# Swaps in a minibinder against a CheX-like protein

The target is the chemotaxis phosphatase CheX-like protein from Syntrophobacteraceae.

Target sequence: MDGNWRKVMKAAISEVLETMYFTDVGFQGEPSEEVFEGWEVSIEMSPVAQGPPTSLTLSFVDGFARELAANMLGVDSENLNDDEVRDAMQELANMVAGSCVVLLGPENWRLGLPSAQKKQGKASHPSSALTMVFEGSFVGQASCRQG

Starting binder sequence: SEKEELKEQQRKLLAHYAITRQGRDDRIEAIEKKDDISEEDKRRIKLLNKFKKRAQEGLMEKYREIQEEIEKL

Structure prediction before any mutation:
């Protein structure tokens, strides 16, 4: 994963989670080789000029995804159904990718629409993904891919 | 200057809101134009409107905070 994209994603994720979801994550931690139940969230960013799109992918452990959704919606996490978590995860992807685009230059990029699905996640190697940590625990990963 | 940096932060807040709002508004409009709007569609519109409201409130709060810092300079 490109070092510039790594820097942009860190800044975007931190800004959104801190300001919109009231959650502070770190990026210093051991990648998990663990398979986990969770959510995969994706959104495309397309250059206005010629070039390949960049796909942003976020994965979250289910419990953390539910806590983020609860924070956004102002309810207890136990009162959320999967459809509400899915919609909150789509909104999170929209907000994070929006922050990436602003950091890269909003005149140079167009933002696609987000998708989110509940699925078993598999932790990626640290060279290809950012590991996210909250209160000392692995909570998910972020990556981007051109093409 | 410090003032111009704060104003740039405000411009970025507005840009972020504009970019992210387009997707929410388009989805709401697409659902509202359907011939048969299901109960699930109604719940989704409610959630999208809640996200829209929270994004607008977050924007206005942070914009105001930056404006106060500008006015101290």
């Amino acid at each position: 994963m490109d070092g510039n994209w790594r820097k942009v994603m860190k800044a975007a994720i931190s800004e959104v989670l801190e300001t919109m979801y009231f959650t502070d994550v770190g990026f210093q931690g051991e990648p998990s080789e663990e398979v986990f139940e969770g959510w995969e969230v994706s959104i495309e960013m397309s250059p206005v000029a010629q070039g390949p799109p960049t796909s942003l992918t976020l994965s979250f452990v289910d419990g953390f995804a539910r806590e983020l959704a609860a924070n956004m919606l102002g309810v207890d996490s136990e009162n959320l159904n999967d459809d509400e978590v899915r919609d909150a995860m789509q909104e999170l992807a929209n907000m994070v990718a929006g922050s990436c685009v602003v950091l890269l230059g909003p005149e140079n990029w167009r933002l696609g629409l987000p998708s989110a699905q509940k699925k078993q996640g598999k932790a990626s190697h640290p060279s290809s993904a950012l590991t996210m940590v909250f209160e000392g625990s692995f909570v998910g990963q972020a990556s981007c891919r051109q093409g | 200057s410090e003032k111009e940096e704060l104003k740039e932060q405000q411009r970025k807040l507005l840009a972020h809101y504009a970019i992210t709002r387009q997707g929410r508004d388009d989805r709401i409009e697409a659902i509202e134009k359907k011939d048969d709007i299901s109960e699930e569609d109604k719940r989704r519109i409610k959630l999208l409107n809640k996200f829209k409201k929270r994004a607008q409130e977050g924007l206005m709060e942070k914009y105001r905070e930056i404006q106060e810092e500008i006015e101290k300079l």

All structures here are computed, so read every effect on binding as a prediction rather than a measurement.

## A15V, T20Y and K62T

The starting binder is the first parent, the design to beat. Its A15 grazes target V102, T20 lies against target N94 and M95 with a backbone hydrogen bond to N94, and K62 forms a salt bridge with target E15. What happens with valine, tyrosine and threonine in their places?

Prediction: The combination is strongly deleterious, and the variant cannot be placed reliably on the target. Crowding by tyrosine or loss of the salt bridge could contribute, but neither is isolated.

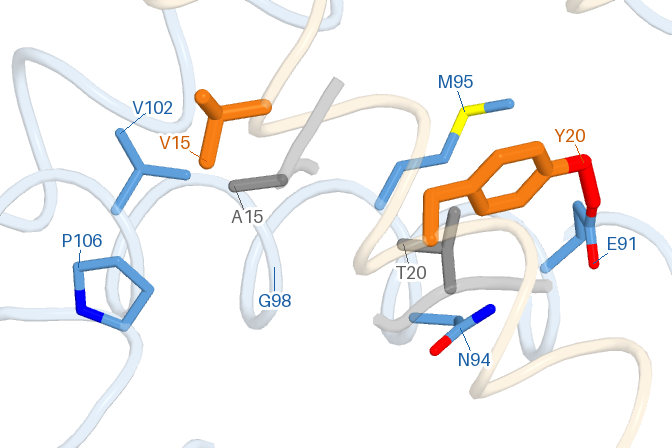
Binder swaps T20Y and A15V are shown near target N94, M95 and V102, with old side chains in gray, new ones in orange and target residues in blue. These views use one predicted model apiece and draw its polar contacts as dashes; the text goes by what most predictions agree on, which may be fewer bonds.

## T20R

Binder T20 sits against target N94 and M95. How does a long, charged arginine fare there?

Prediction: This swap is strongly deleterious, despite new contacts. R20 keeps the bond to N94, forms a salt bridge with target E15, and hydrogen-bonds to S99 and the M95 backbone. Binder H16, however, loses M95 and shifts toward target V102, which binder K12 lets go. The larger side chain probably disturbs its neighbors' fit.

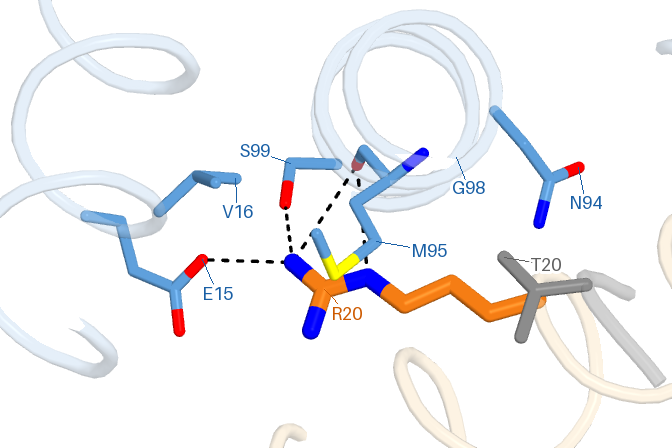
Binder T20R is shown with target E15, N94, M95 and S99.

## H16N, L47M and R54Q

Binder H16 rests on target M95, G98 and S99 and hydrogen-bonds to the M95 backbone. L47 contacts target L73, E84 and D87, while R54 bonds to the backbone of target N71 and M72. How do these three swaps compare with the parent?

Prediction: Together they are deleterious. N16 only brushes the target, M47 loses E84, and Q54 keeps just its bond to M72. Thinner contact on both binder helices is a plausible cause.

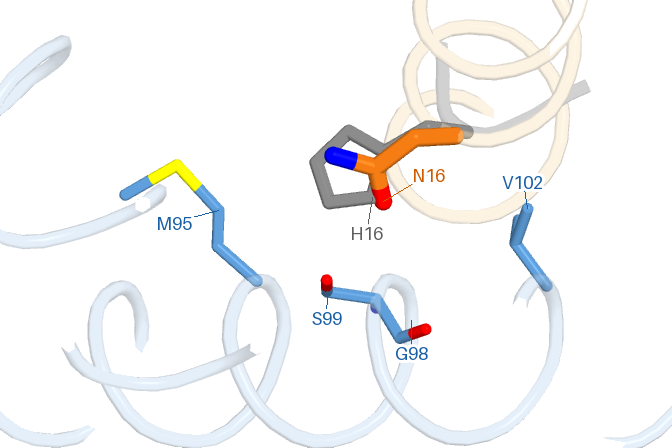
Binder H16N is shown with target M95, G98, S99 and V102.

## K12R

Binder K12 leans on target V102. Does arginine change anything?

Prediction: The swap is neutral. R12 makes the same contact, probably because both residues offer valine a long hydrocarbon stem. The parent keeps K12.

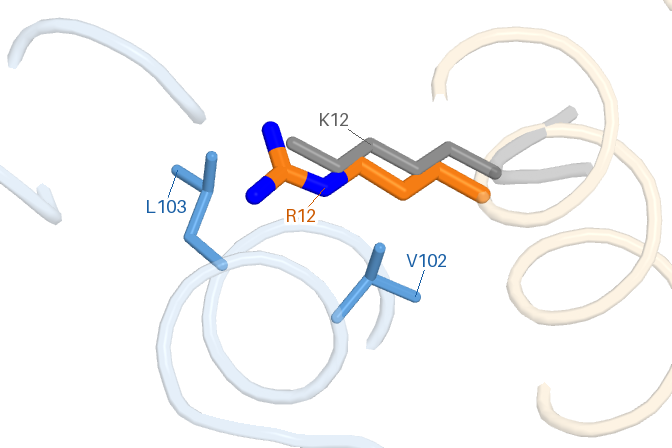
Binder K12R is shown with target V102 and L103.

## R27K

Binder R27 makes only glancing contact with target Q90, E91 and P114. What does lysine do here?

Prediction: Lysine is beneficial, and this variant becomes the parent. K27 hydrogen-bonds to Q90, and binder H16 gains a bond to the target S99 backbone. The shorter side chain may settle more readily beside Q90 while preserving positive charge near an acidic surface.

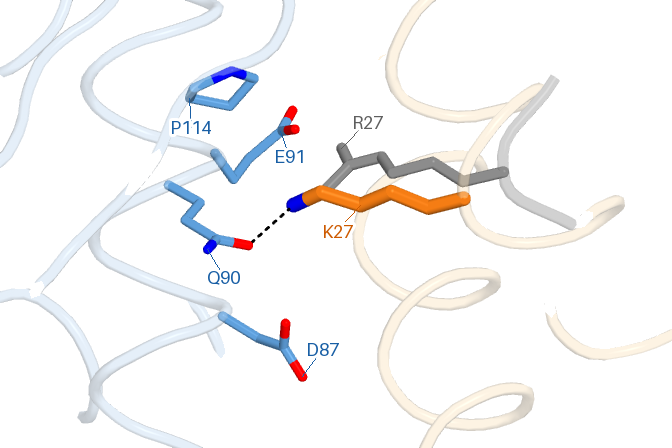
Binder R27K is shown with target D87, Q90, E91 and P114.

## D36N

Binder D36 lies in a loop and has no lasting contact with the target. Does removing its charge matter?

Prediction: The effect is neutral. N36 also stays clear of the target, which likely explains the indifference. D36 is retained.

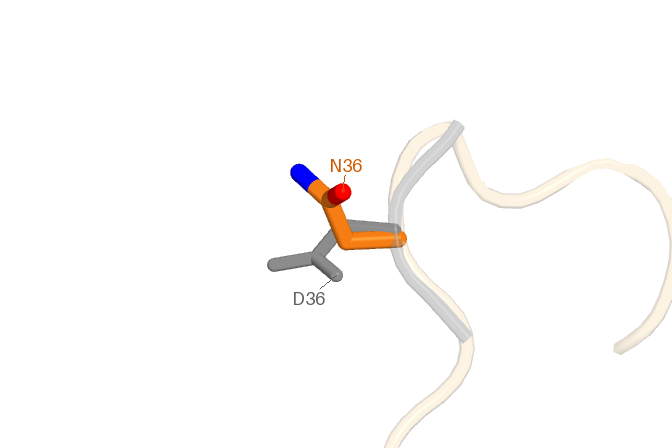
Binder D36N is shown, with no target residue near enough to draw.

## K50A

Binder K50 lies against target L73 and hydrogen-bonds to its backbone. What follows from trimming it to alanine?

Prediction: Trimming is neutral, although A50 loses the bond and only skims L73. That contact apparently adds little, or alanine's preference for helices offsets its loss. K50 stays.

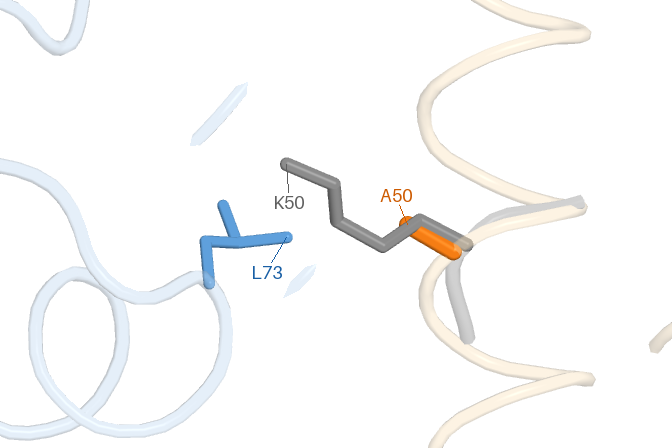
Binder K50A is shown with target L73.

## R24P, L47F and R54K

Binder R24 lies along target E91 and forms a salt bridge with it. L47 meets target L73, E84 and D87. In this parent, R54 touches target F22 and M72 and bonds to the M20 and M72 backbone. How do proline, phenylalanine and lysine fare?

Prediction: The set is deleterious. P24 loses the salt bridge, though binder K27 picks one up with E91. F47 trades E84 for target A88, and K54 touches M72 without hydrogen bonds. The lost bonds may be responsible, as may proline's tendency to distort a helix.

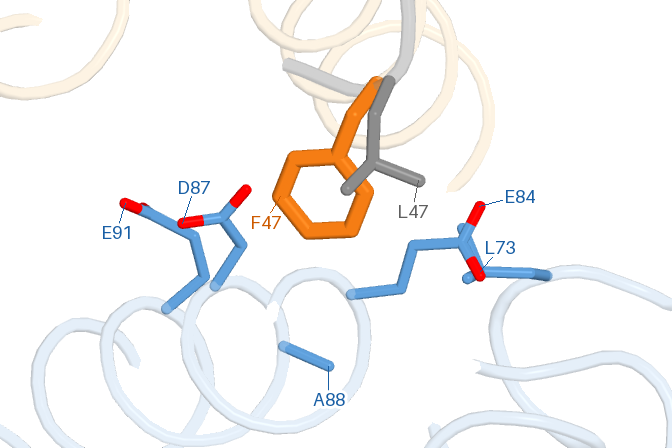
Binder L47F is shown with target L73, E84, D87, A88 and E91.

## K27R, D35E and L48I

Binder K27 hydrogen-bonds to target Q90, D35 sits in a loop away from the interface, and L48 grazes target D87. What comes of restoring arginine alongside two conservative swaps?

Prediction: The trio is beneficial and is carried forward as the new parent. R27 now forms a salt bridge with target E91 and rests on P114, while E35 and I48 make no persistent target contact. Binder H16 gains target M20 but loses its S99 backbone bond, and binder I19 gains target V101.

Because the starting binder also has R27, arginine alone cannot explain the advance. The other swaps may subtly change how the helices sit, though the contacts do not show how.

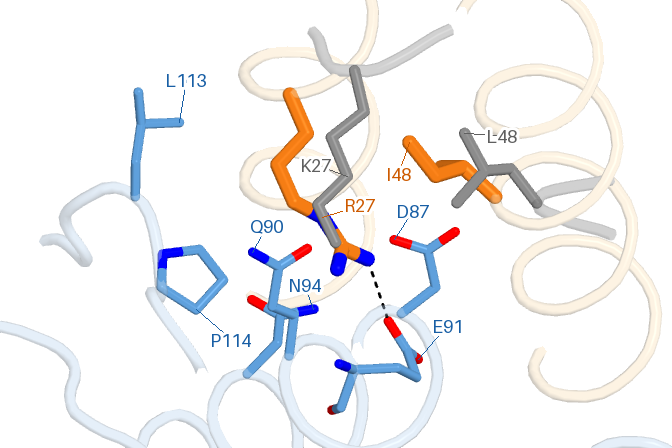
Binder K27R and L48I are shown with target D87, Q90, E91 and P114.

## I19M, R43W and F51K

Binder I19 nestles against target V101, P106 and L111, and R43 has no consistent partner. F51 covers target M72, L73, D87, A88 and E91. What is the effect of swapping all three?

Prediction: The result is strongly deleterious, with no dependable bound structure. Putting a charge in place of the F51 ring may spoil a largely nonpolar contact, but the other swaps could share the blame.

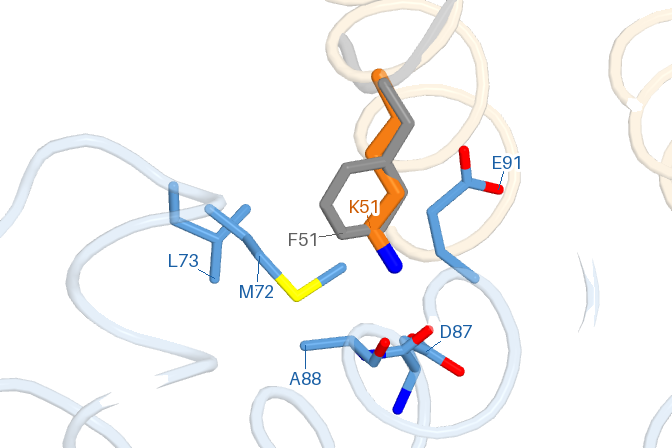
Binder F51K is shown with target M72, L73, D87, A88 and E91, with the variant overlaid on the earlier design's pose.

## A15W, T20Q and F51K

Binder A15 now touches target P106, T20 lies on target N94 and M95, and F51 spans the patch around target M72 and L73. How does lysine at 51 fare with larger residues at 15 and 20?

Prediction: This combination is also strongly deleterious, and its placement on the target is uncertain. The recurrence of F51K casts suspicion on it, but crowding at 15 or 20 is plausible too.

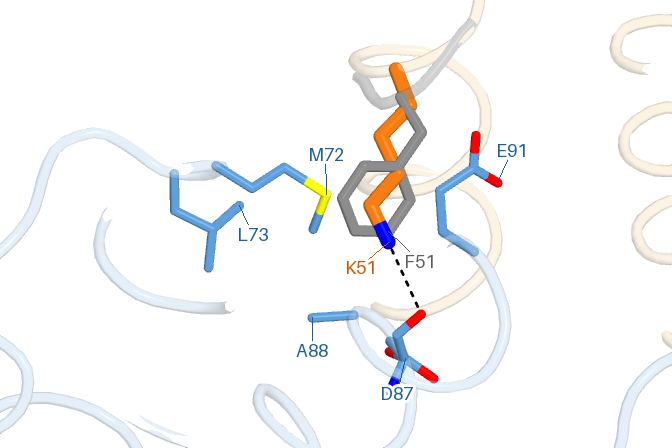
Binder F51K is shown with target M72, L73, D87, A88 and E91.

## K62R

Binder K62 forms a salt bridge with target E15 and a hydrogen bond with target T19. Can arginine stand in?

Prediction: The exchange is neutral, even though R62 only brushes those residues. Their precise pairing seems dispensable, at least while the positive charge remains. The parent is unchanged.

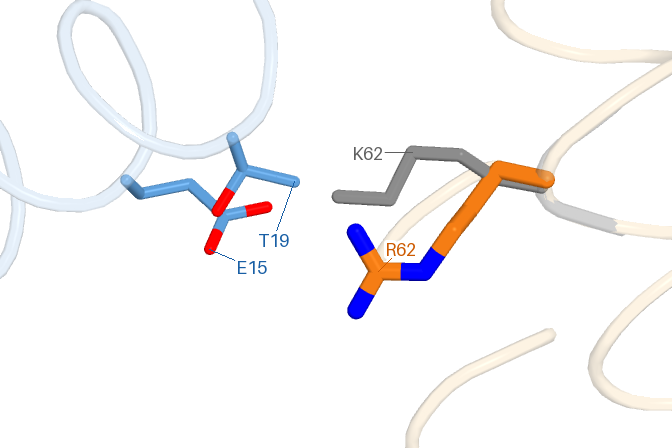
Binder K62R is shown with target E15 and T19.

## R24L

Binder R24 both lies against target E91 and pairs with its charge. What happens with leucine?

Prediction: Leucine is strongly deleterious. It still touches E91 but cannot form the salt bridge. Binder R27 gains a bridge to target D87, while binder A15 and I19 lose target P106 and binder H16 loses target M20. This single swap suggests that the R24 charge pair helps seat the whole first helix.

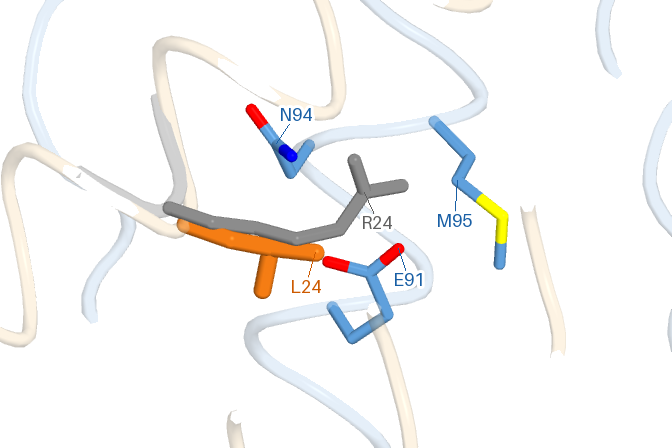
Binder R24L is shown with target E91, N94 and M95.

## R24E, R44F and F51W

Binder R24 pairs with target E91, R44 forms a salt bridge with target D87 and a hydrogen bond with Q90, and F51 covers the patch beside target M72. How does the interface respond to glutamate and two aromatic swaps?

Prediction: The response is strongly deleterious. E24 hydrogen-bonds to target N94 but brings negative charge next to E91, whose salt bridge to binder R27 gives way to one with binder R21. F44 hardly reaches D87, whereas W51 keeps the contacts of F51. Disrupted charge pairing is the likeliest reason, though tryptophan is not tested alone.

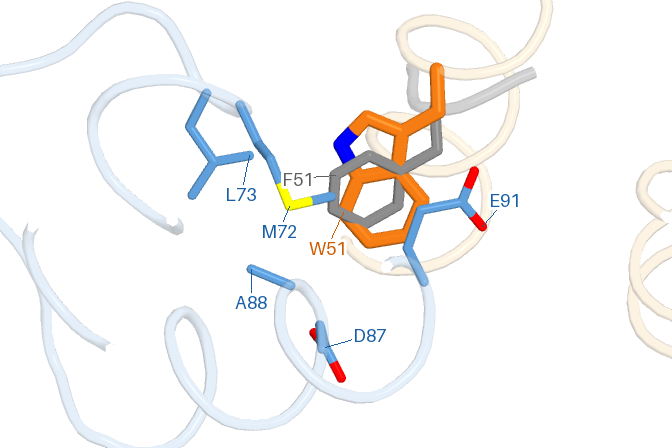
Binder F51W is shown with target M72, L73, D87, A88 and E91.

## R24S, L47K and F51R

Binder R24 pairs with target E91, L47 lies against target E84 and D87, and F51 contacts both acidic and nonpolar target residues. What if position 24 shrinks to serine while 47 and 51 become positive?

Prediction: These swaps are strongly deleterious, leaving no credible binding arrangement. The added charges apparently cannot make up for losing the R24 salt bridge and the nonpolar side chains.

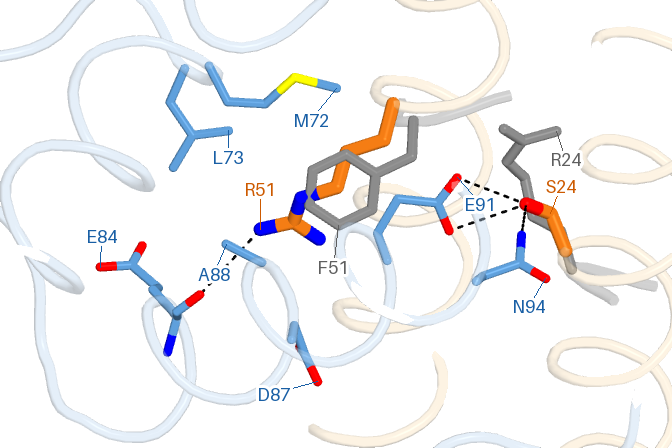
Binder F51R and R24S are shown with target M72, L73, D87, E91 and N94.

## L47I

Binder L47 rests against target E84 and D87. Does its branched isomer behave differently?

Prediction: Isoleucine is neutral. It makes only light contact with target L73, E84 and D87, suggesting that a close fit here is not essential. L47 is kept.

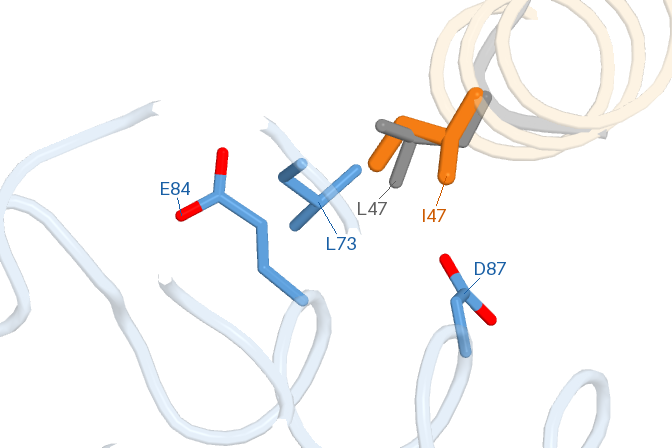
Binder L47I is shown with target L73, E84 and D87.

## The final design and what the target favors

The best design is the parent produced by K27R, D35E and L48I, and it is predicted to be far better than the start, with a confidently modeled interface. Since position 27 returns to arginine, only D35E and L48I distinguish the two sequences.

Final binder sequence: SEKEELKEQQRKLLAHYAITRQGRDDRIEAIEKKEDISEEDKRRIKLINKFKKRAQEGLMEKYREIQEEIEKL

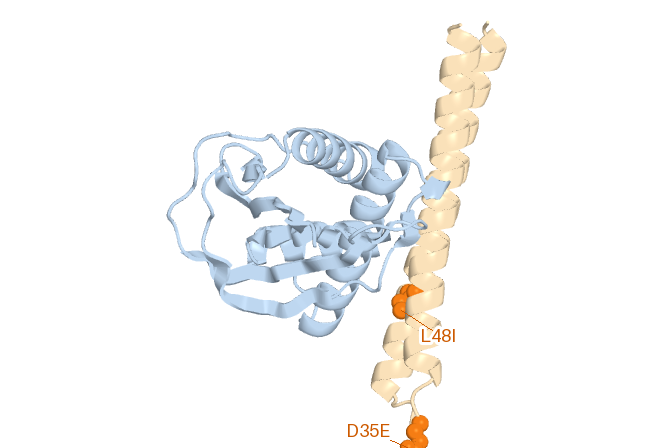
The final complex is shown with the target in pale blue, the binder in pale orange and side chains that differ from the start as orange spheres.

The predictions favor positive side chains facing the target's acidic helix. The clearest case is binder R24 against target E91, since every variant that replaces it fares worse. Arginine or lysine at binder 27 serves the same region, and R44 pairs with target D87, although it is never swapped alone.

They also favor a compact residue at binder 20, where threonine fits against target N94 and M95. Nearby, binder H16 covers target M95 to S99 and binder I19 fills the nonpolar patch at target V101, P106 and L111. On the second helix, an aromatic F51 against target M72, L73 and A88, with R54 bonding to the M72 backbone, appears worth keeping. Support for 16, 19, 51 and 54 comes only from contacts and combined swaps.

Binder positions 12, 36, 47, 50 and 62 tolerate the single swaps tried. The changes to avoid, as modeled, are an uncharged or acidic residue at 24, extra bulk at 20 and, less certainly, a charge at 51.